The nanobody covered a mostly helical surface of a DUF3263 domain-containing protein from Gordonia, where a patch of aromatic and small nonpolar side chains lay beside a second helical stretch. Every binding effect below is a prediction from modeled structures, with nothing measured.

Target: MARSATVGHADELIRFARAWAPFGGPGDEVFVTFGVGQAEFYQRVMSALATNSGGLPVCEAADLQRHCRRQLALLRAGARPSR

Starting nanobody, numbered sequentially along the chain: QVQLQESGGGLVQAGGSLRLSCAASGGTSSLKAMAWFRQAPGKAREFAAGIHLEDGVTDYEDSVKGRFTISRDNAKNTMYLQMNSLKPEDTAVYYCAAIKSLFPPSRNSLSGWDYWGKGTQVTVSS

Predicted starting complex, target first:
């Protein structure tokens, strides 16, 4: 299996999610930055956190995982409010 | 511990400008983001603008985009809100807020913001 060669990409995903999380997460900014939809973005962030927390304190990494699961669930239910 | 103090509110005519400041003191190294909320007469307190302290990402409520600019002084724990092209509907008490660790499900989830200032009145006359 081809492995993503960039630790920096996983770090960028995590950094972006962290930056927007206090504001309910990114909207269209995800597509502009990463070329993917919001649901795929959160899936990728959670995968990155599971492999490498990006140097985050354990509590912050756990909080970010919880945030991502919540946002993904809201997106799948069609219930995510406009920011 | 963390204390937030707003300043810069006042009375201004429509079309005018004001600059609000929020000075943060105390154990501020744990803060992740700061924001301005506002509460108009008879309305709920609502997110107006926010800034992520490490990354500098900013977010704005739609009705203020292009007119308000949030910023911060990197050397100080001070956040600013430059309010231009003010309208009577911008009349509100403006509150500084800060968050340290929990991520709210939305920006308007008030209980997710850990620290609050006392508020500063902005009145825009027509």
């Amino acid at each position: 299996m081809a492995r993503s060669a960039t630790v920096g990409h996983a770090d960028e995903l995590i950094r972006f999610a962290r930056a927007w999380a206090p504001f309910g997460g990114p909207g269209d900014e995800v597509f502009v930055t990463f070329g993917v939809g919001q649901a795929e973005f959160y899936q990728r962030v959670m995968s990155a956190l599971a492999t490498n927390s990006g140097g985050l304190p354990v509590c912050e990494a756990a909080d970010l995982q919880r945030h991502c699961r919540r946002q993904l669930a809201l997106l799948r239910a069609g219930a995510r409010p406009s920011r | 511990q963390v204390q937030l103090q707003e300043s810069g509110g006042g009375l201004v005519q429509a079309g005018g400008s004001l600059r609000l400041s929020c000075a943060a003191s105390g154990g501020t190294s744990s803060l992740k983001a700061m924001a301005w909320f506002r509460q108009a007469p008879g309305k709920a307190r609502e997110f107006a603008a926010g800034i992520h302290l490490e990354d500098g990402v900013t977010d704005y409520e739609d009705s203020v985009k292009g007119r308000f600019t949030i910023s911060r002084d990197n050397a100080k724990n001070t956040m600013y809100l430059q309010m231009n092209s003010l309208k009577p509907e911008d009349t509100a008490v403006y509150y500084c807020a800060a968050i340290k660790s929990l991520f709210p499900p939305s920006r308007n989830s008030l209980s997710g913001w850990d620290y609050w200032g006392k508020g500063t009145q902005v009145t825009v006359s027509s």

## Round 1

There was reason to expect much weaker binding from A33I, D59E and P105W. Binder A33 had rested on target P22 and F23, D59 on W20 and F23 with a salt bridge to R83, and P105 on R70. All three grew, so crowding was possible, but no reliable pose emerged.

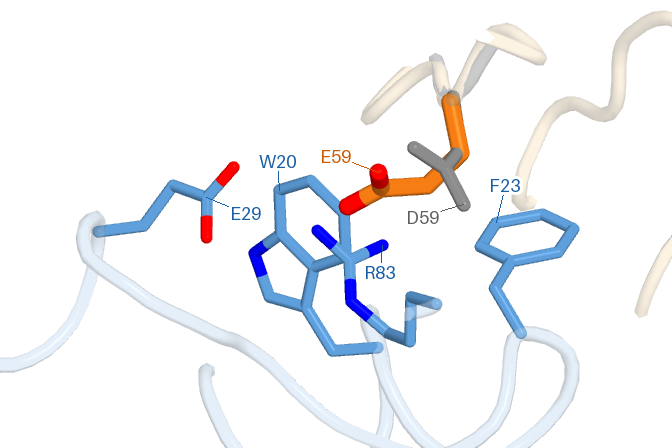
D59E overlaid on the earlier pose near W20, F23 and R83, with the old side chain gray, the new orange and target residues blue. Each close-up shows one of several predicted models, with close polar atoms joined by dashes; the description keeps to bonds found in a majority of the models.

## Round 2

When D55Q, V57I and P105Q were introduced, predicted binding held about steady. Binder Q55 still touched target A19, I57 lost F23, and Q105 added L74 while keeping R70 and a backbone hydrogen bond to Q71. Gain and loss may have canceled, and the starting design stayed ahead.

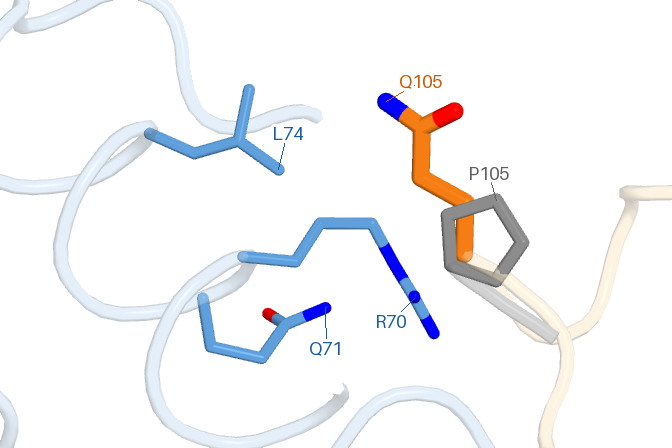
P105Q beside target R70, Q71 and L74.

## Round 3

Together, I51V, S106F and W113F amounted to a large predicted downgrade. Binder W113 had leaned on target F23, while I51 and S106 only grazed F23 and G24. The variant could not be placed confidently, leaving the cause open.

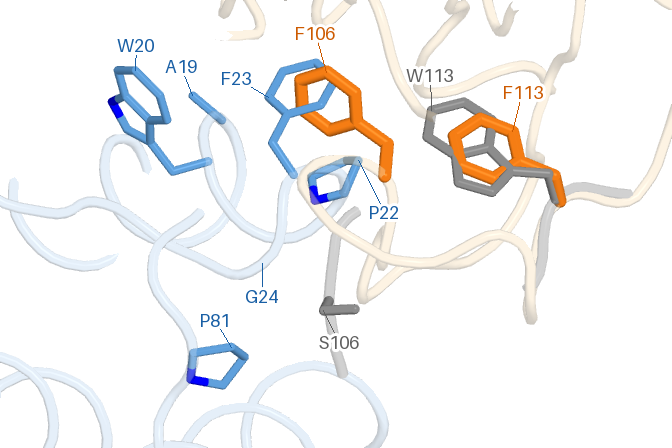
S106F and W113F overlaid on the earlier pose near target P22, F23 and G24.

## Round 4

H52N, D55E and L102S were expected to strengthen binding, and this variant became the current lead. Binder H52 had packed against target A19 and P22; the N52 amide hydrogen-bonded to the R18 and A19 backbone and touched F23. The longer E55 reached R15 and formed a salt bridge with R18, while S102 gave up a marginal contact with D63. The new polar bonds plausibly helped, as did losing the repulsion between binder K32 and target R18.

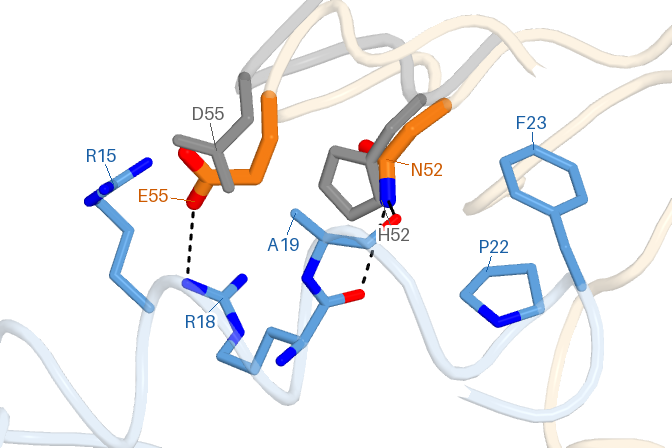
H52N and D55E beside target R15, R18, A19 and F23.

## Round 5

With I51V and N52R in the current lead, predicted binding fell sharply and no dependable pose remained. Arginine may have been too long for N52's backbone bonds and unwelcome near the target's positive R18. However, I51V had also appeared in round 3's loss.

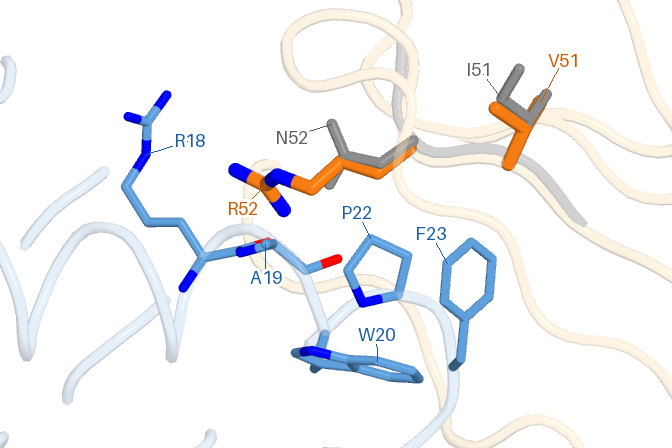
N52R and I51V overlaid on the earlier pose near target R18, A19 and F23.

## Round 6

D59G with P104V came out as a major downgrade in modeled binding. Glycine removed the binder side chain that met target W20, F23 and R83, and valine replaced the proline against P22. Without a trustworthy pose, neither could be singled out.

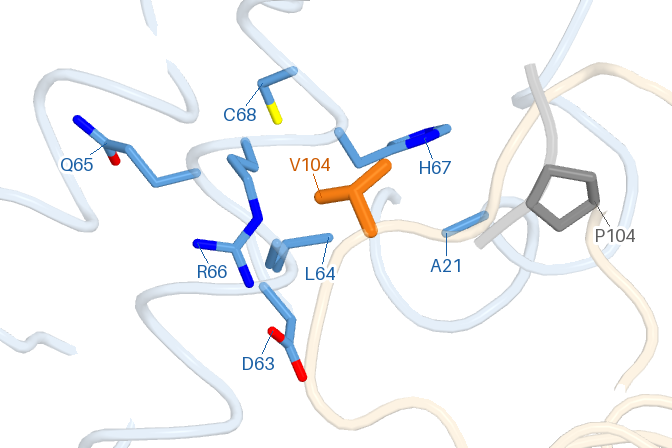
P104V overlaid on the earlier pose near target A21, D63, L64 and H67.

## Round 7

Far weaker binding was expected from G50P and S101A. Binder G50 and S101 had only brushed target F23 and D63, so contacts explained little, and the new pose was uncertain. Proline might have distorted the strand entering CDR2.

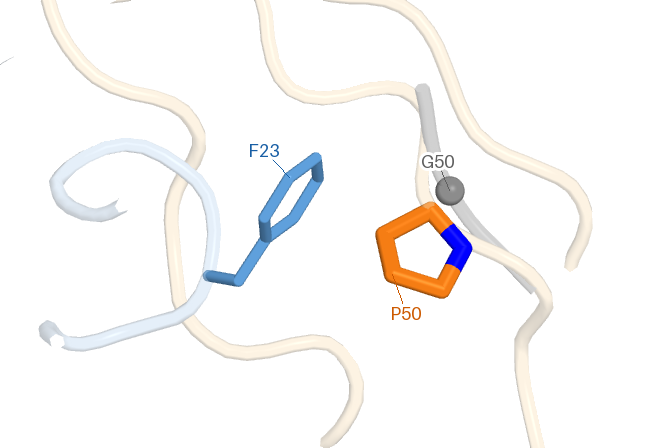
G50P overlaid on the earlier pose near target F23.

## Round 8

When D59N and R107I went in, computed binding declined steeply. Binder N59 kept target W20 and F23 but lost the R83 salt bridge, and N52 slipped off F23. I107 stayed on F23 and removed a repulsion with R83, evidently without making up the difference.

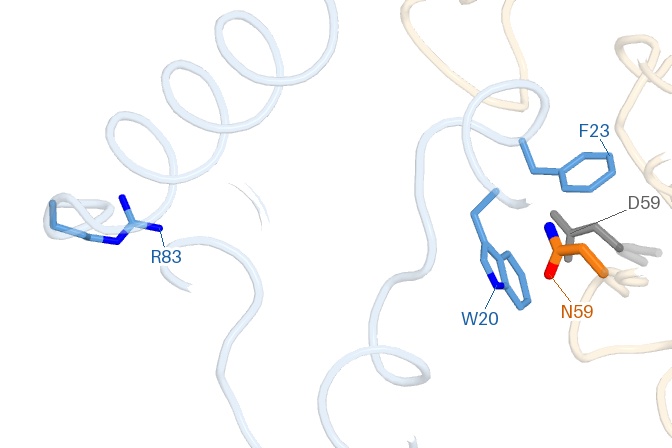
D59N beside target W20, F23 and R83.

## Round 9

The pair D59V and P104W was a large predicted step down. Binder V59 also kept its packing and lost the R83 salt bridge. W104 spread across target A21, P22, D63 and H67, but binder F103 lost A21, P22 and D63, suggesting that the tryptophan displaced its neighbor.

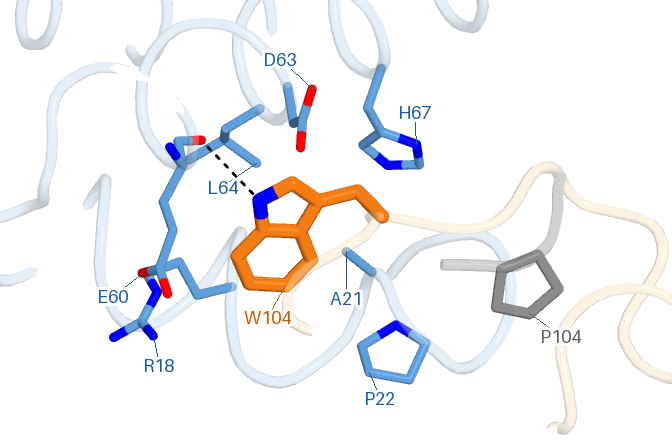
P104W near target A21, P22, D63 and H67, with the old binder overlaid on the new pose.

## Round 10

There was reason to expect stronger binding from I99K and P105D, which gave the next lead. Binder K99 kept isoleucine's contact with target P22 and added a hydrogen bond to its backbone. D105 kept the Q71 bond, reached L74 and formed a salt bridge with R70. Binder R107 also gained a backbone bond with F23, though A33 lost P22. Q105 had reached L74 without an overall gain, so charge may have mattered, but I99K could equally deserve the credit.

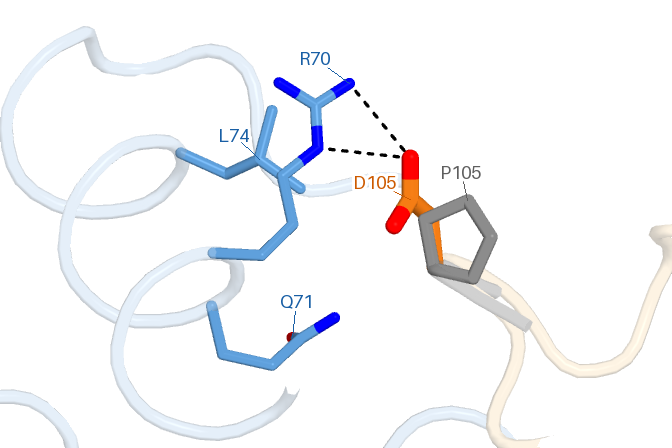
P105D beside target R70, Q71 and L74.

## Round 11

Once K100T and P104I were added, predicted binding improved, and both were carried forward. Binder position 100 had no stable target contact either way. I104 kept target P22, added F23 and made a backbone-to-backbone hydrogen bond with A21, probably using the NH that proline lacks. The gain came despite binder E54 and E55 losing salt bridges to R18.

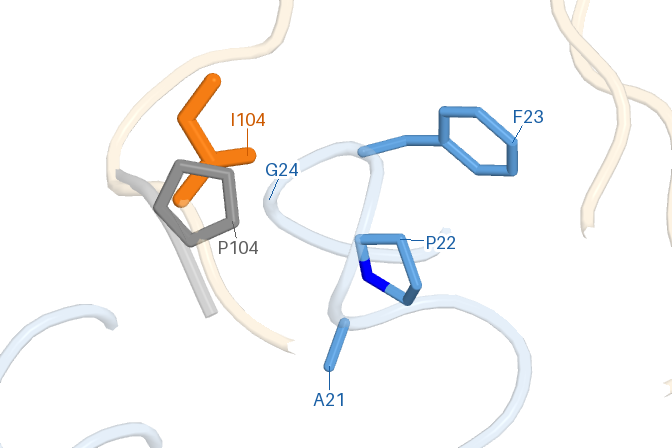
P104I beside target A21, P22 and F23.

## Round 12

N52H, E54K and I104V together were a predicted downgrade. Binder H52 packed on target A19, P22 and F23 but lost the hydrogen bond to A19, and V57 lost A19 too. The shorter V104 kept its A21 bond but no longer reached P22. Position 54 had no lasting contact before or after.

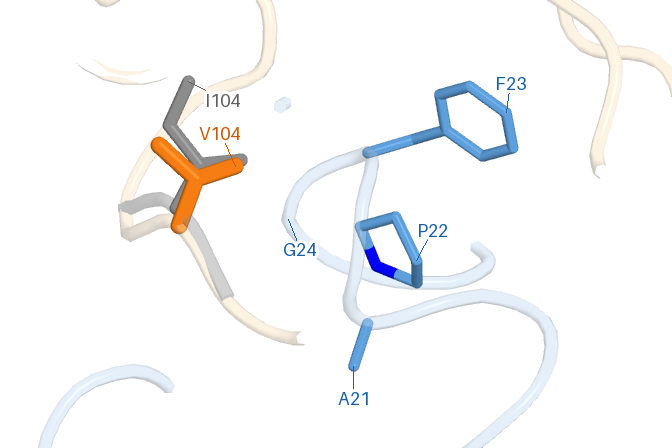
I104V beside target A21, P22 and F23.

## Round 13

Binding was expected to be much weaker with G50E and D59F. Binder G50 lay at the edge of target F23, and D59 against W20 and F23. No convincing pose was found; a charge and a large ring may simply not have fitted there.

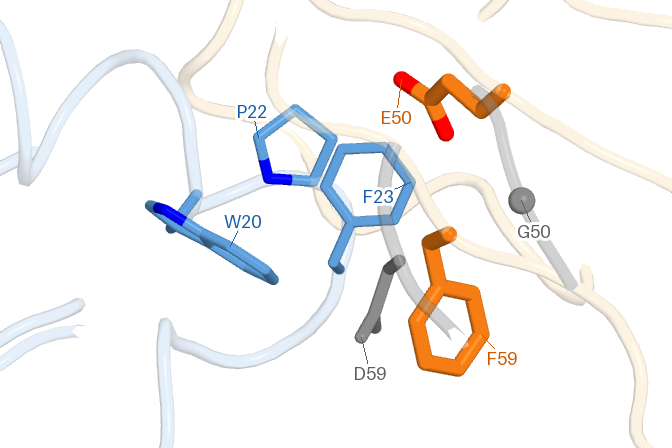
D59F and G50E near target W20, P22 and F23.

## Round 14

When V57W, S106Y and W113F entered the current lead, modeled binding dropped heavily, with no reliable pose. Binder V57 had sat on target A19 and W20, with W113 on F23 and S106 skimming it. As in round 3, an aromatic at 106 came with W113F, so their effects stayed entangled.

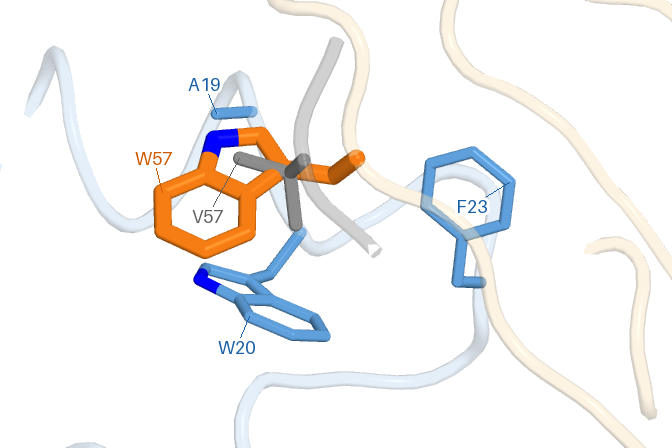
V57W near target A19, W20 and F23.

## Round 15

N52H plus I104V counted as a downgrade in predicted binding. Again, binder H52 traded the bond to target A19 for packing, and V104 lost P22. Round 12's decline therefore had not required E54K, though these two mutations remained unseparated.

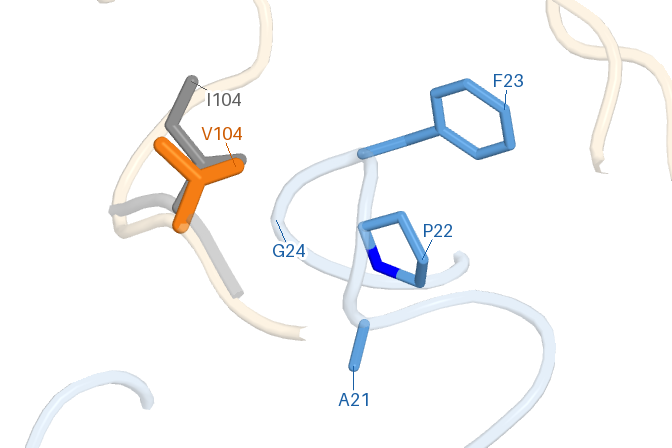
I104V next to target A21, P22 and F23.

## Round 16

There was reason to expect far weaker binding from G50D and T58K. Binder G50 and T58 had only grazed target F23 and W20, and the variant had no confident placement. Every replacement of G50 had accompanied a large loss, suggesting tight space or a backbone that needed glycine.

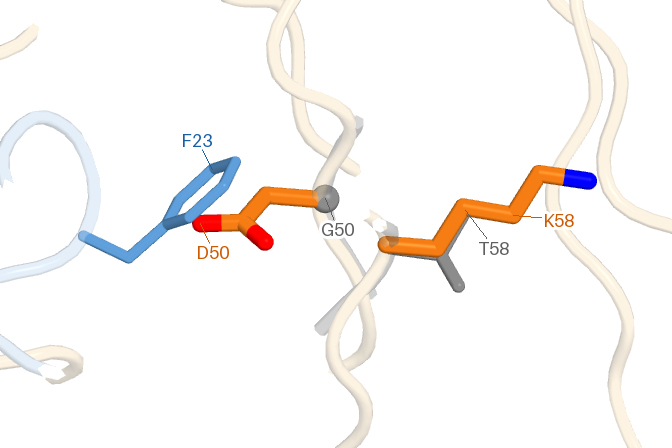
G50D and T58K overlaid on the earlier pose near target F23.

## The overall best

The round 11 design finished best, carrying H52N, D55E, I99K, K100T, L102S, P104I and P105D. Its predicted binding was far better than the start's, with a confidently modeled interface.

Final sequence: QVQLQESGGGLVQAGGSLRLSCAASGGTSSLKAMAWFRQAPGKAREFAAGINLEEGVTDYEDSVKGRFTISRDNAKNTMYLQMNSLKPEDTAVYYCAAKTSSFIDSRNSLSGWDYWGKGTQVTVSS

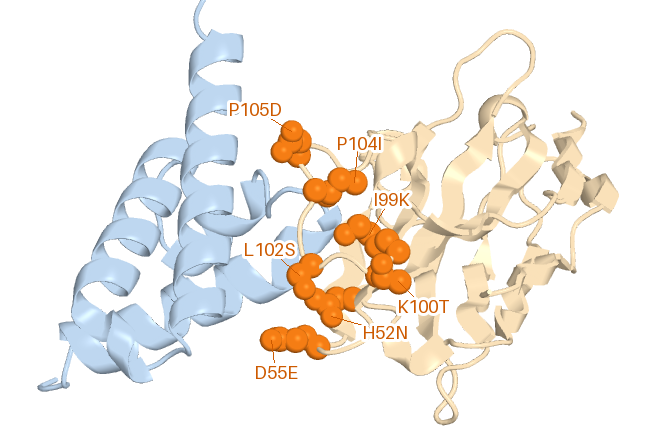
The final complex, with the target pale blue, the binder pale orange and mutated side chains as orange spheres.

The predictions favored enclosing target F23 with binder A33, F47, N52, D59, I104, R107 and W113, while V57 covered A19 and W20, and aromatic F103 lay across A21, D63, L64 and H67. They also favored hydrogen bonds to the target's backbone: a small amide at 52 for A19, lysine at 99 for P22, and the backbones of I104 and R107 for A21 and F23. Acidic E55 and D105 paired with target R15 and R70.

They argued against replacing binder G50 or D59, although D59's salt bridge was absent from the final model, and against aromatics at 106 combined with W113F. Position 104 appeared to suit isoleucine, long enough to reach P22 yet smaller than the tryptophan that seemed to displace F103. Because mutations always came in groups, these single-position preferences remained inferences.